Reshaping a minibinder against a Gp49-like protein

The binder covered a long stretch of its target, a Gp49-like PF05973 family protein from Bacteroidales, running from a helical face of aromatic and charged residues, across exposed strands, to the C-terminal helix. All structures, and all verdicts on binding, were computed rather than measured.

Target sequence: MDEQIREIFYSEDYESFYSMLNVRQQEKYDYVEHIIKTQRIVNSKFIKKIEGSEFYEARISVGSDEYRTIVFAINASNFVDCSQVLFLNSFLKKDKKQYKKEVRKAEKLIEKYLED

Starting binder, 66 residues: QDDDPDWDPEQREAYRRWKRLRDSGLLEQYMRQPDVLSPEEMRRILDEAAESVRRVRRFLRYLRGR

Folding the sequences together gives this model.
């Protein structure tokens, strides 16, 4: 029986994207979410640090489509020690230009949460 | 169906097991229960993790300076 070791908090942007996914896509998202909630060391197929940033990417494969979620580790400087994570935005990965735009969007989202 | 070409048989079986447990309805931890926070609640959570907040703010200032 898998014990939950991480709490996931969701931005409105993430939930908006998730709600537009079909059932097959949502099942894969749910599985990756489960992996993040329950595994101390998460395989790099599911979570990776985004170099040069304070964010991680959650990786969701649906057939040949690769989705990404930008994740912030709230209460630790590394993912292994973290027990609270924030899901910021999510997208279908297309190219590096789009990816950079999505990371910038995540920066703006967390900045807004911090500015009040 | 497991359609991720990079998954090995063990990973595929783990996914199938999780899906069976979720679909059974017996184990609440396998069901999605999103905790979508208002901006105020999110700020409170982030304020409690002040070191992480300072780290992010320092990083954002660095990006602006380049």
């Amino acid at each position: 029986m898998d014990e939950q070791i991480r709490e996931i908090f969701y931005s409105e942007d993430y939930e908006s994207f998730y709600s537009m996914l079909n059932v097959r896509q949502q099942e894969k998202y749910d599985y990756v979410e489960h992996i993040i909630k329950t595994q101390r060391i998460v395989n790099s197929k599911f979570i990776k640090k985004i170099e040069g940033s304070e964010f991680y990417e959650a990786r969701i494969s649906v057939g040949s489509d690769e989705y990404r979620t930008i994740v912030f580790a709230i209460n630790a400087s590394n993912f292994v020690d973290c027990s609270q994570v924030l899901f910021l935005n999510s997208f279908l990965k297309k190219d590096k230009k789009q990816y950079k735009k999505e990371v910038r969007k995540a920066e703006k989202l967390i900045e807004k949460y911090l500015e009040d | 169906q497991d359609d991720d070409p990079d998954w090995d048989p063990e990973q595929r079986e783990a996914y199938r097991r999780w899906k069976r447990l979720r679909d059974s309805g017996l184990l609440e931890q396998y069901m999605r229960q999103p905790d979508v926070l208002s901006p105020e609640e999110m700020r409170r959570i982030l304020d409690e993790a002040a070191e992480s907040v300072r780290r992010v703010r320092r990083f954002l200032r660095y990006l602006r300076g380049r």

Each candidate was built on the template, the best design up to that point. Changes always refer to binder residues.

1. W18->M replaced a tryptophan in the first helix that lay against target D30, Y31 and H34. Binding was predicted to be poorer, and the template stayed. No reliable pose emerged, suggesting that a flexible chain could not stand in for a broad ring.

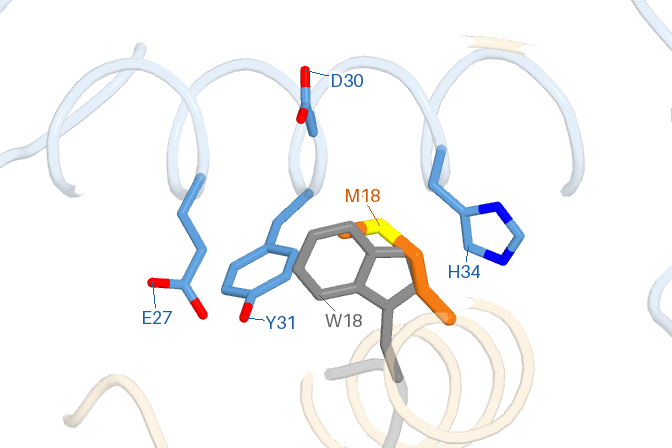
W18->M beside target E27, D30, Y31 and H34, with the old side chain gray, the new one orange and target residues blue. The close-ups each come from a single predicted structure, whose polar contacts are dashed; some don't hold up in repeat predictions, and the text doesn't count them.

2. Q11->I/Q29->H/V53->S altered a first-helix glutamine touching target K45, a loop glutamine grazing the target's N-terminus, and a loop valine without steady contacts. The modelled binder was a far tighter partner and became the template. Binder I11 reached target F46 as well as K45, H29 met target M1, and S53 stayed free. Added nonpolar contact may have helped, though no change was isolated.

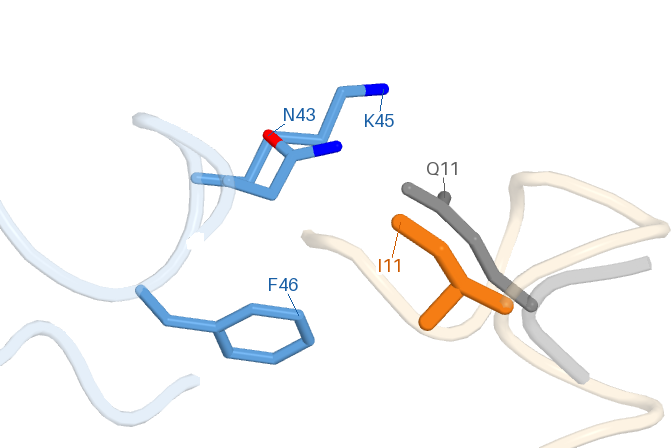
Q11->I beside target N43, K45 and F46.

3. Y30->G removed a loop tyrosine that touched target M1 and hydrogen-bonded to the target's D2 backbone. The computed stability of the complex hardly moved, so the template stayed. Glycine made no lasting contact, implying that those interactions were dispensable.

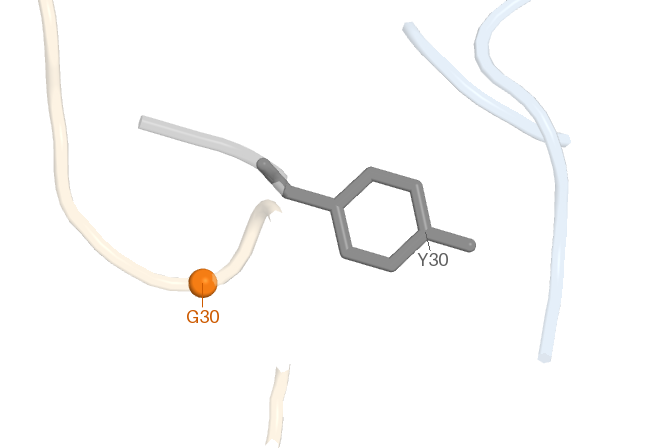
Y30->G, with the old binder overlaid on the new pose and no target residue near enough to draw.

4. I11->V/R22->H/M31->F changed the isoleucine on target K45 and F46, a first-helix arginine paired with target E27 and D30, and an unengaged loop methionine. The candidate was expected to associate less readily and was dropped. Valine kept only target F46, while phenylalanine reached target D30. Histidine, shorter than arginine and mostly uncharged, lost both salt bridges, a plausible cost.

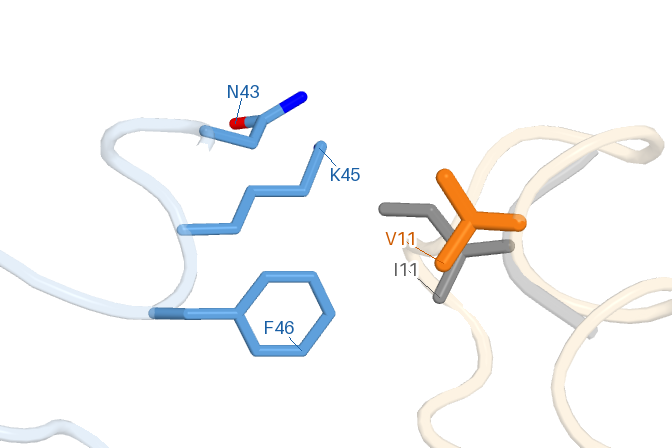
I11->V beside target N43, K45 and F46.

5. D4->P/P5->A/D8->S altered the N-terminal loop, where the first two residues brushed target S61 and the third had no steady partner. The candidate was predicted to bind far less favorably and was discarded. It had no dependable pose, which the sparse original contacts did not explain. Moving a proline may have reshaped the loop.

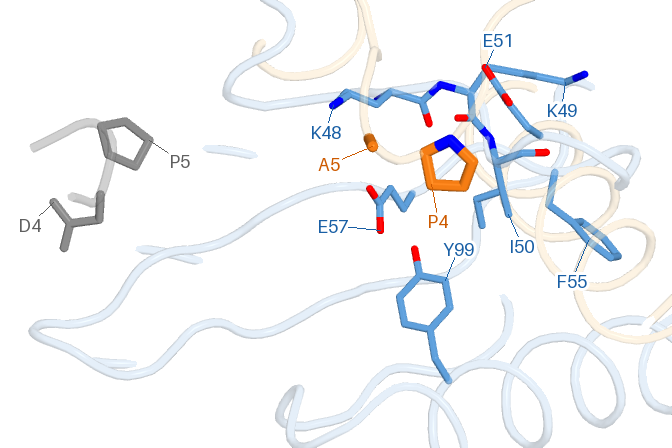
D4->P/P5->A overlaid on the earlier design's pose, near target K48, K49, I50 and E51.

6. A14->D replaced a first-helix alanine that scarcely reached target Y31. The candidate ranked higher for predicted binding and became the template. Aspartate hydrogen-bonded to that tyrosine, probably helping because a carboxylate readily accepts a bond from a hydroxyl. Binder R17 also paired with target D2, although binder R22 lost its bridge to target D30.

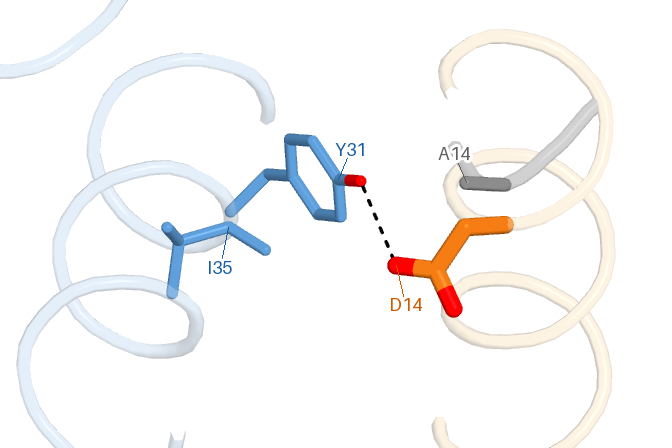
A14->D beside target Y31 and I35.

7. D6->Y/D8->P/R22->Q changed two loop aspartates, one with a backbone hydrogen bond to target K45 and one grazing it, and the arginine paired with target E27. Binding was predicted to be poorer, so the template stayed. Tyrosine met target G63 and S64, proline met target K45, and glutamine bonded to target D30. These contacts perhaps could not repay the lost salt bridge and backbone bond.

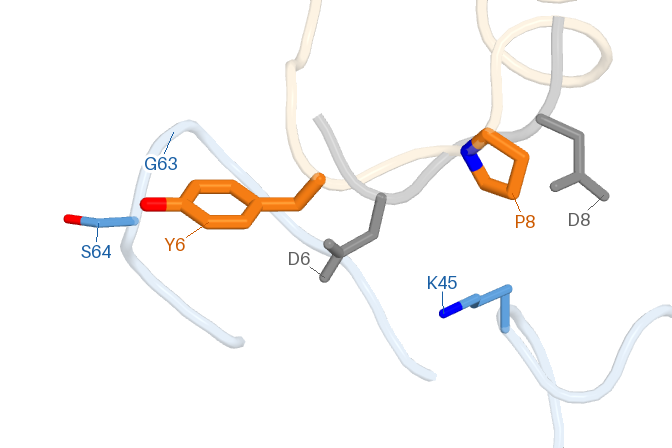
D6->Y/D8->P beside target K45, G63 and S64.

8. R22->K/Y30->W/R55->Y changed the arginine on target E27, the tyrosine on target D2 and H34, and a third-helix arginine that paired with target E54 and bonded to the target's A73 and A76 backbone. The modelled binder was a much looser partner and was rejected. Lysine and tryptophan preserved the main contacts. The new tyrosine bonded to target E54 but lost the salt bridge and backbone bonds, making it the likeliest cause.

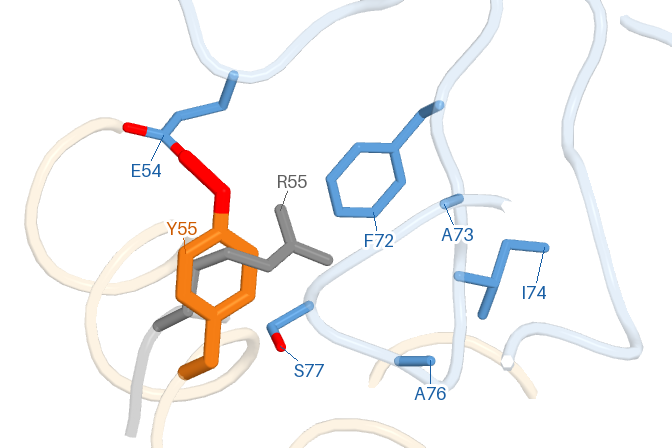
R55->Y beside target E54, A73, I74, A76 and S77.

9. R32->V/R43->E/I45->N replaced a loop arginine bridging target E15, D30 and E33, a second-helix arginine paired with target D116, and an isoleucine on target F9 and I74. The changes greatly destabilized the computed complex and were not kept. No credible pose remained. Removing a positive charge, reversing another and making a hydrophobic contact polar could each have contributed.

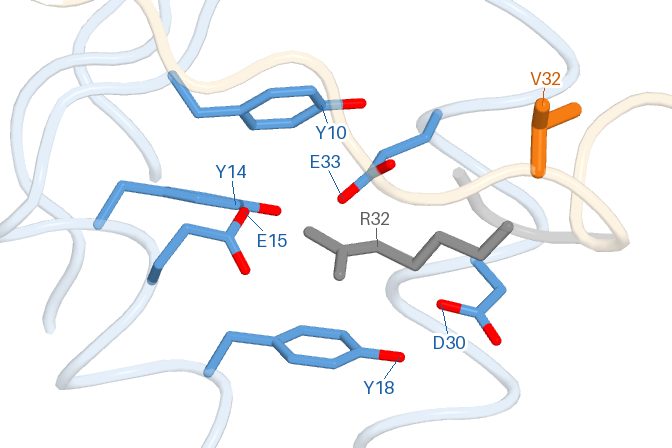
R32->V overlaid on the earlier design's pose, beside target E15, Y18, D30 and E33.

10. D35->N/P39->D/I45->V changed a loop aspartate that was backbone-bonded to target Y10 and close to target E7, a second-helix proline brushing target Y113, and the isoleucine on target F9 and I74. The candidate was expected to associate more readily and became the template. Asparagine kept the backbone bond without the like-charge repulsion. The new aspartate paired with target K112 and touched Y113, despite nearby target E12, while valine retained target F9. Better charge matching may explain the combined gain.

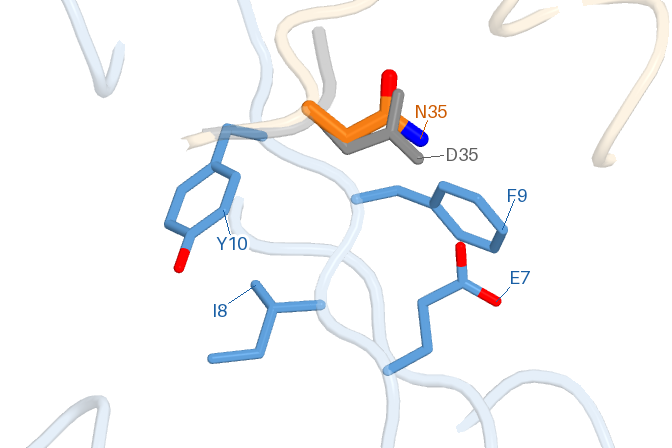
D35->N beside target E7, I8, F9 and Y10.

11. D3->E/D6->S/D39->N altered aspartates that respectively paired with target R24, sat near target E66, and paired with target K112. The candidate was predicted to bind less favorably, and the template stayed. Serine made a backbone bond to target K45, but both salt bridges vanished, a likely source of the loss.

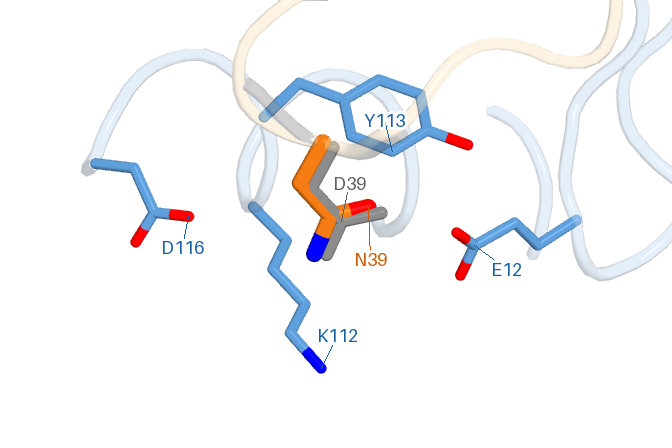
D39->N beside target E12, K112, Y113 and D116.

12. D6->S alone replaced the loop aspartate near target E66. The candidate ranked about equally for predicted binding and was not adopted. Serine only skimmed target K45. The removed repulsion apparently mattered little, pointing to binder position 3, 39 or both in the previous candidate's decline.

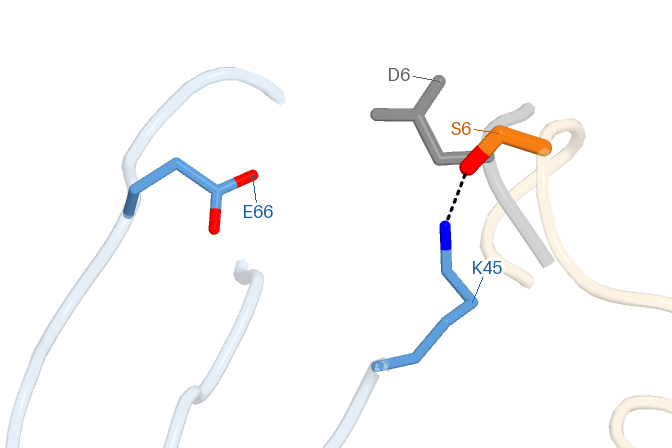
D6->S beside target K45 and E66.

13. K19->A/A49->L/R64->K changed a first-helix lysine paired with target E27, a second-helix alanine just reaching target I74, and a third-helix arginine against target L114. Binding was predicted to be far poorer, so the template stayed. Leucine settled against target I74, but the other two positions largely disengaged. Those losses, or crowding by leucine, may have been responsible.

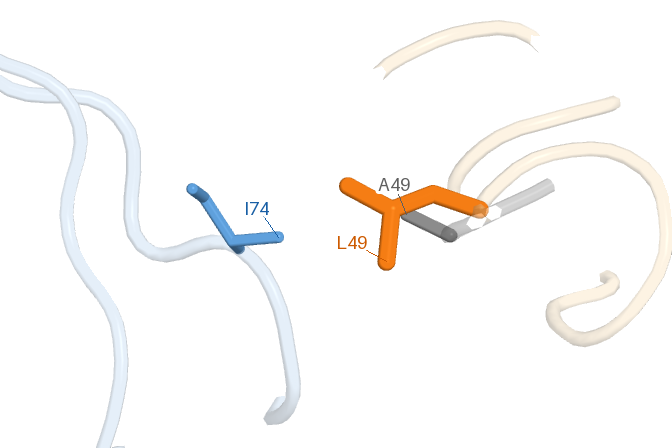
A49->L beside target I74.

14. W18->F/S52->E/V56->T replaced the tryptophan on target D30, Y31 and H34, a free second-helix serine, and a third-helix valine on target F72. The modelled binder was a looser partner and was set aside. Phenylalanine kept the same neighbors, glutamate grazed target N75, and threonine added a bond to the target's I74 backbone. The contacts gave no clear explanation, though binder K19 lost its bridge to target E27.

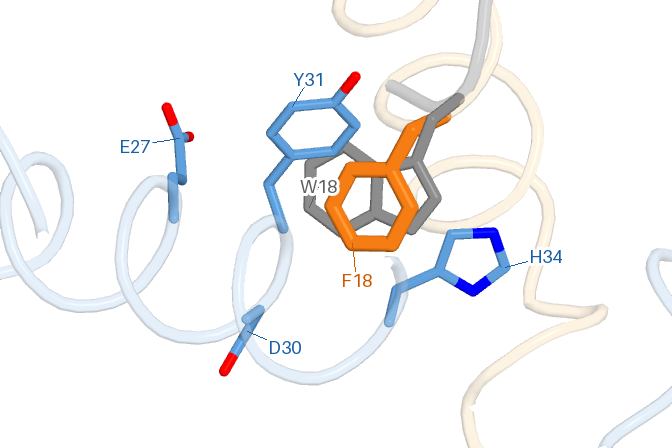
W18->F beside target E27, D30, Y31 and H34.

15. F59->L/L63->Q/R66->I changed a third-helix phenylalanine on target E54, F55, F72 and I110, a leucine on target E107 and I110, and the terminal arginine paired with target E107. The computed complex was much less stable, and the template stayed. The new leucine no longer reached target I110, and the other two residues lost steady contact, probably loosening this end of the binder.

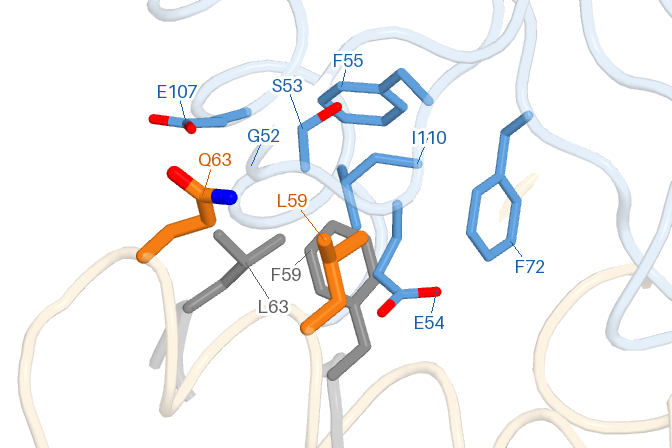
F59->L/L63->Q beside target E54, F55, F72, E107 and I110.

16. P9->E replaced a first-helix proline with no steady target contact. The candidate was expected to associate about as readily as the template, which was retained. Glutamate also found no partner, consistent with a position outside the interface.

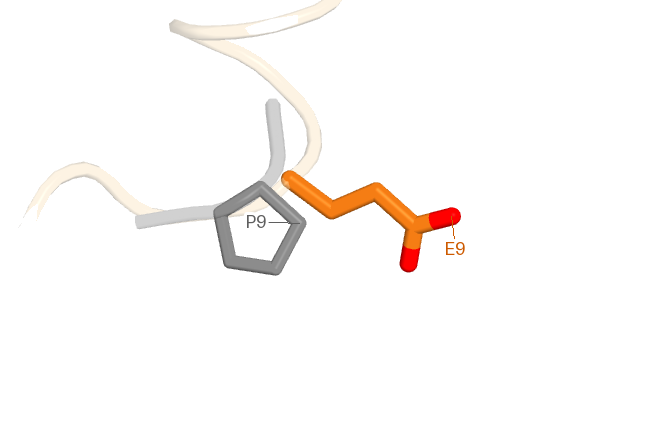
P9->E, with no target residue near enough to draw.

17. K19->I/R32->M/L60->I changed the lysine paired with target E27, the arginine bridging target E15, D30 and E33, and a third-helix leucine on target L114. Computed binding was less favorable, and the candidate was dropped. Both isoleucines kept their neighbors, but methionine disengaged. Uncharged side chains could not form the salt bridges, which likely hurt on this acidic surface.

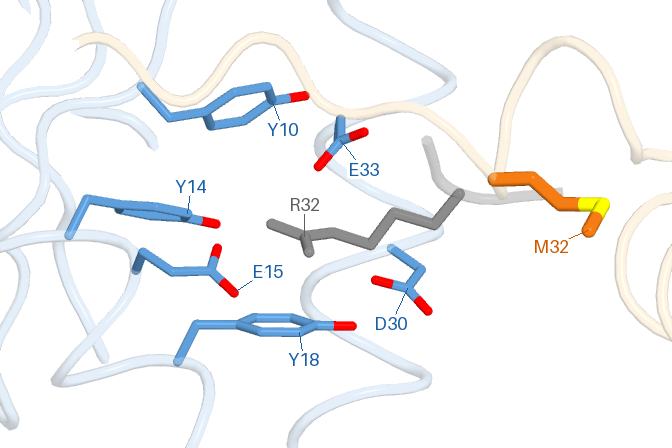
R32->M beside target E15, Y18, D30 and E33.

18. D3->Q/W18->H/S38->K changed the aspartate paired with target R24, the tryptophan on target D30, Y31 and H34, and a loop serine brushing target E12. The candidate ranked far lower for predicted binding, and the template stayed. Glutamine lost the salt bridge, lysine gained nothing, and histidine kept the same neighbors with a smaller ring. The missing charge and reduced surface may both have counted.

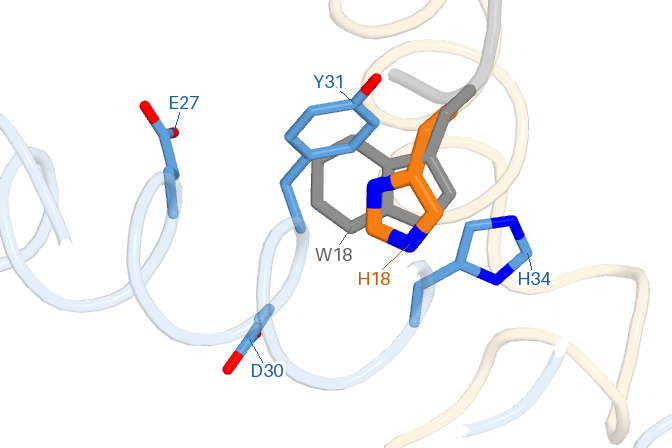
W18->H beside target E27, D30, Y31 and H34.

The best design was candidate 10, carrying Q11->I/A14->D/Q29->H/D35->N/P39->D/I45->V/V53->S. It had a confidently modelled interface and was predicted to bind far better than the starting binder.

Final sequence: QDDDPDWDPEIREDYRRWKRLRDSGLLEHYMRQPNVLSDEEMRRVLDEAAESSRRVRRFLRYLRGR

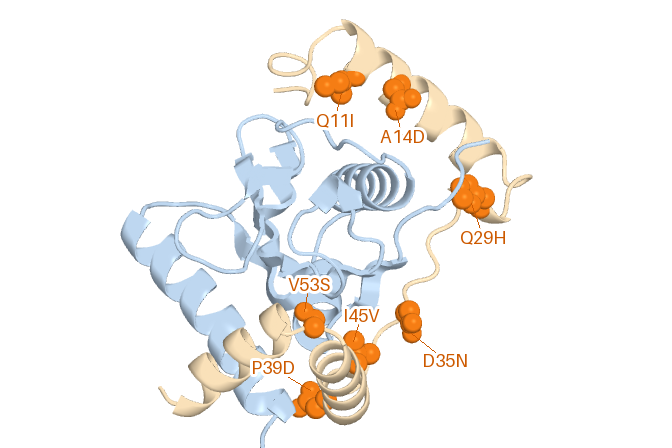
The whole final complex, with the target pale blue, the binder pale orange and side chains differing from the start as orange spheres.

On the target's helical face, the predictions favored tryptophan at binder position 18 and aspartate at 14, both engaging target Y31. These were the two preferences supported by single changes, whereas binder positions 6, 9 and 30 tolerated the single changes tried.

The remaining advice rested on grouped changes and was less certain. The predictions favored positive binder residues K19, R22 and R32 facing target E15, E27, D30 and E33, and binder R55 at target E54 and the nearby backbone. They favored binder D3 and D39 opposite target R24 and K112, and neutral N35 near target E7. Hydrophobic contact came from binder I11 on target F46, V45 on target F9, and F59 and L63 around target I110. The models argued against shrinking the large aromatic residues, giving up salt bridges, making hydrophobic contacts polar, or rearranging the N-terminal loop's prolines.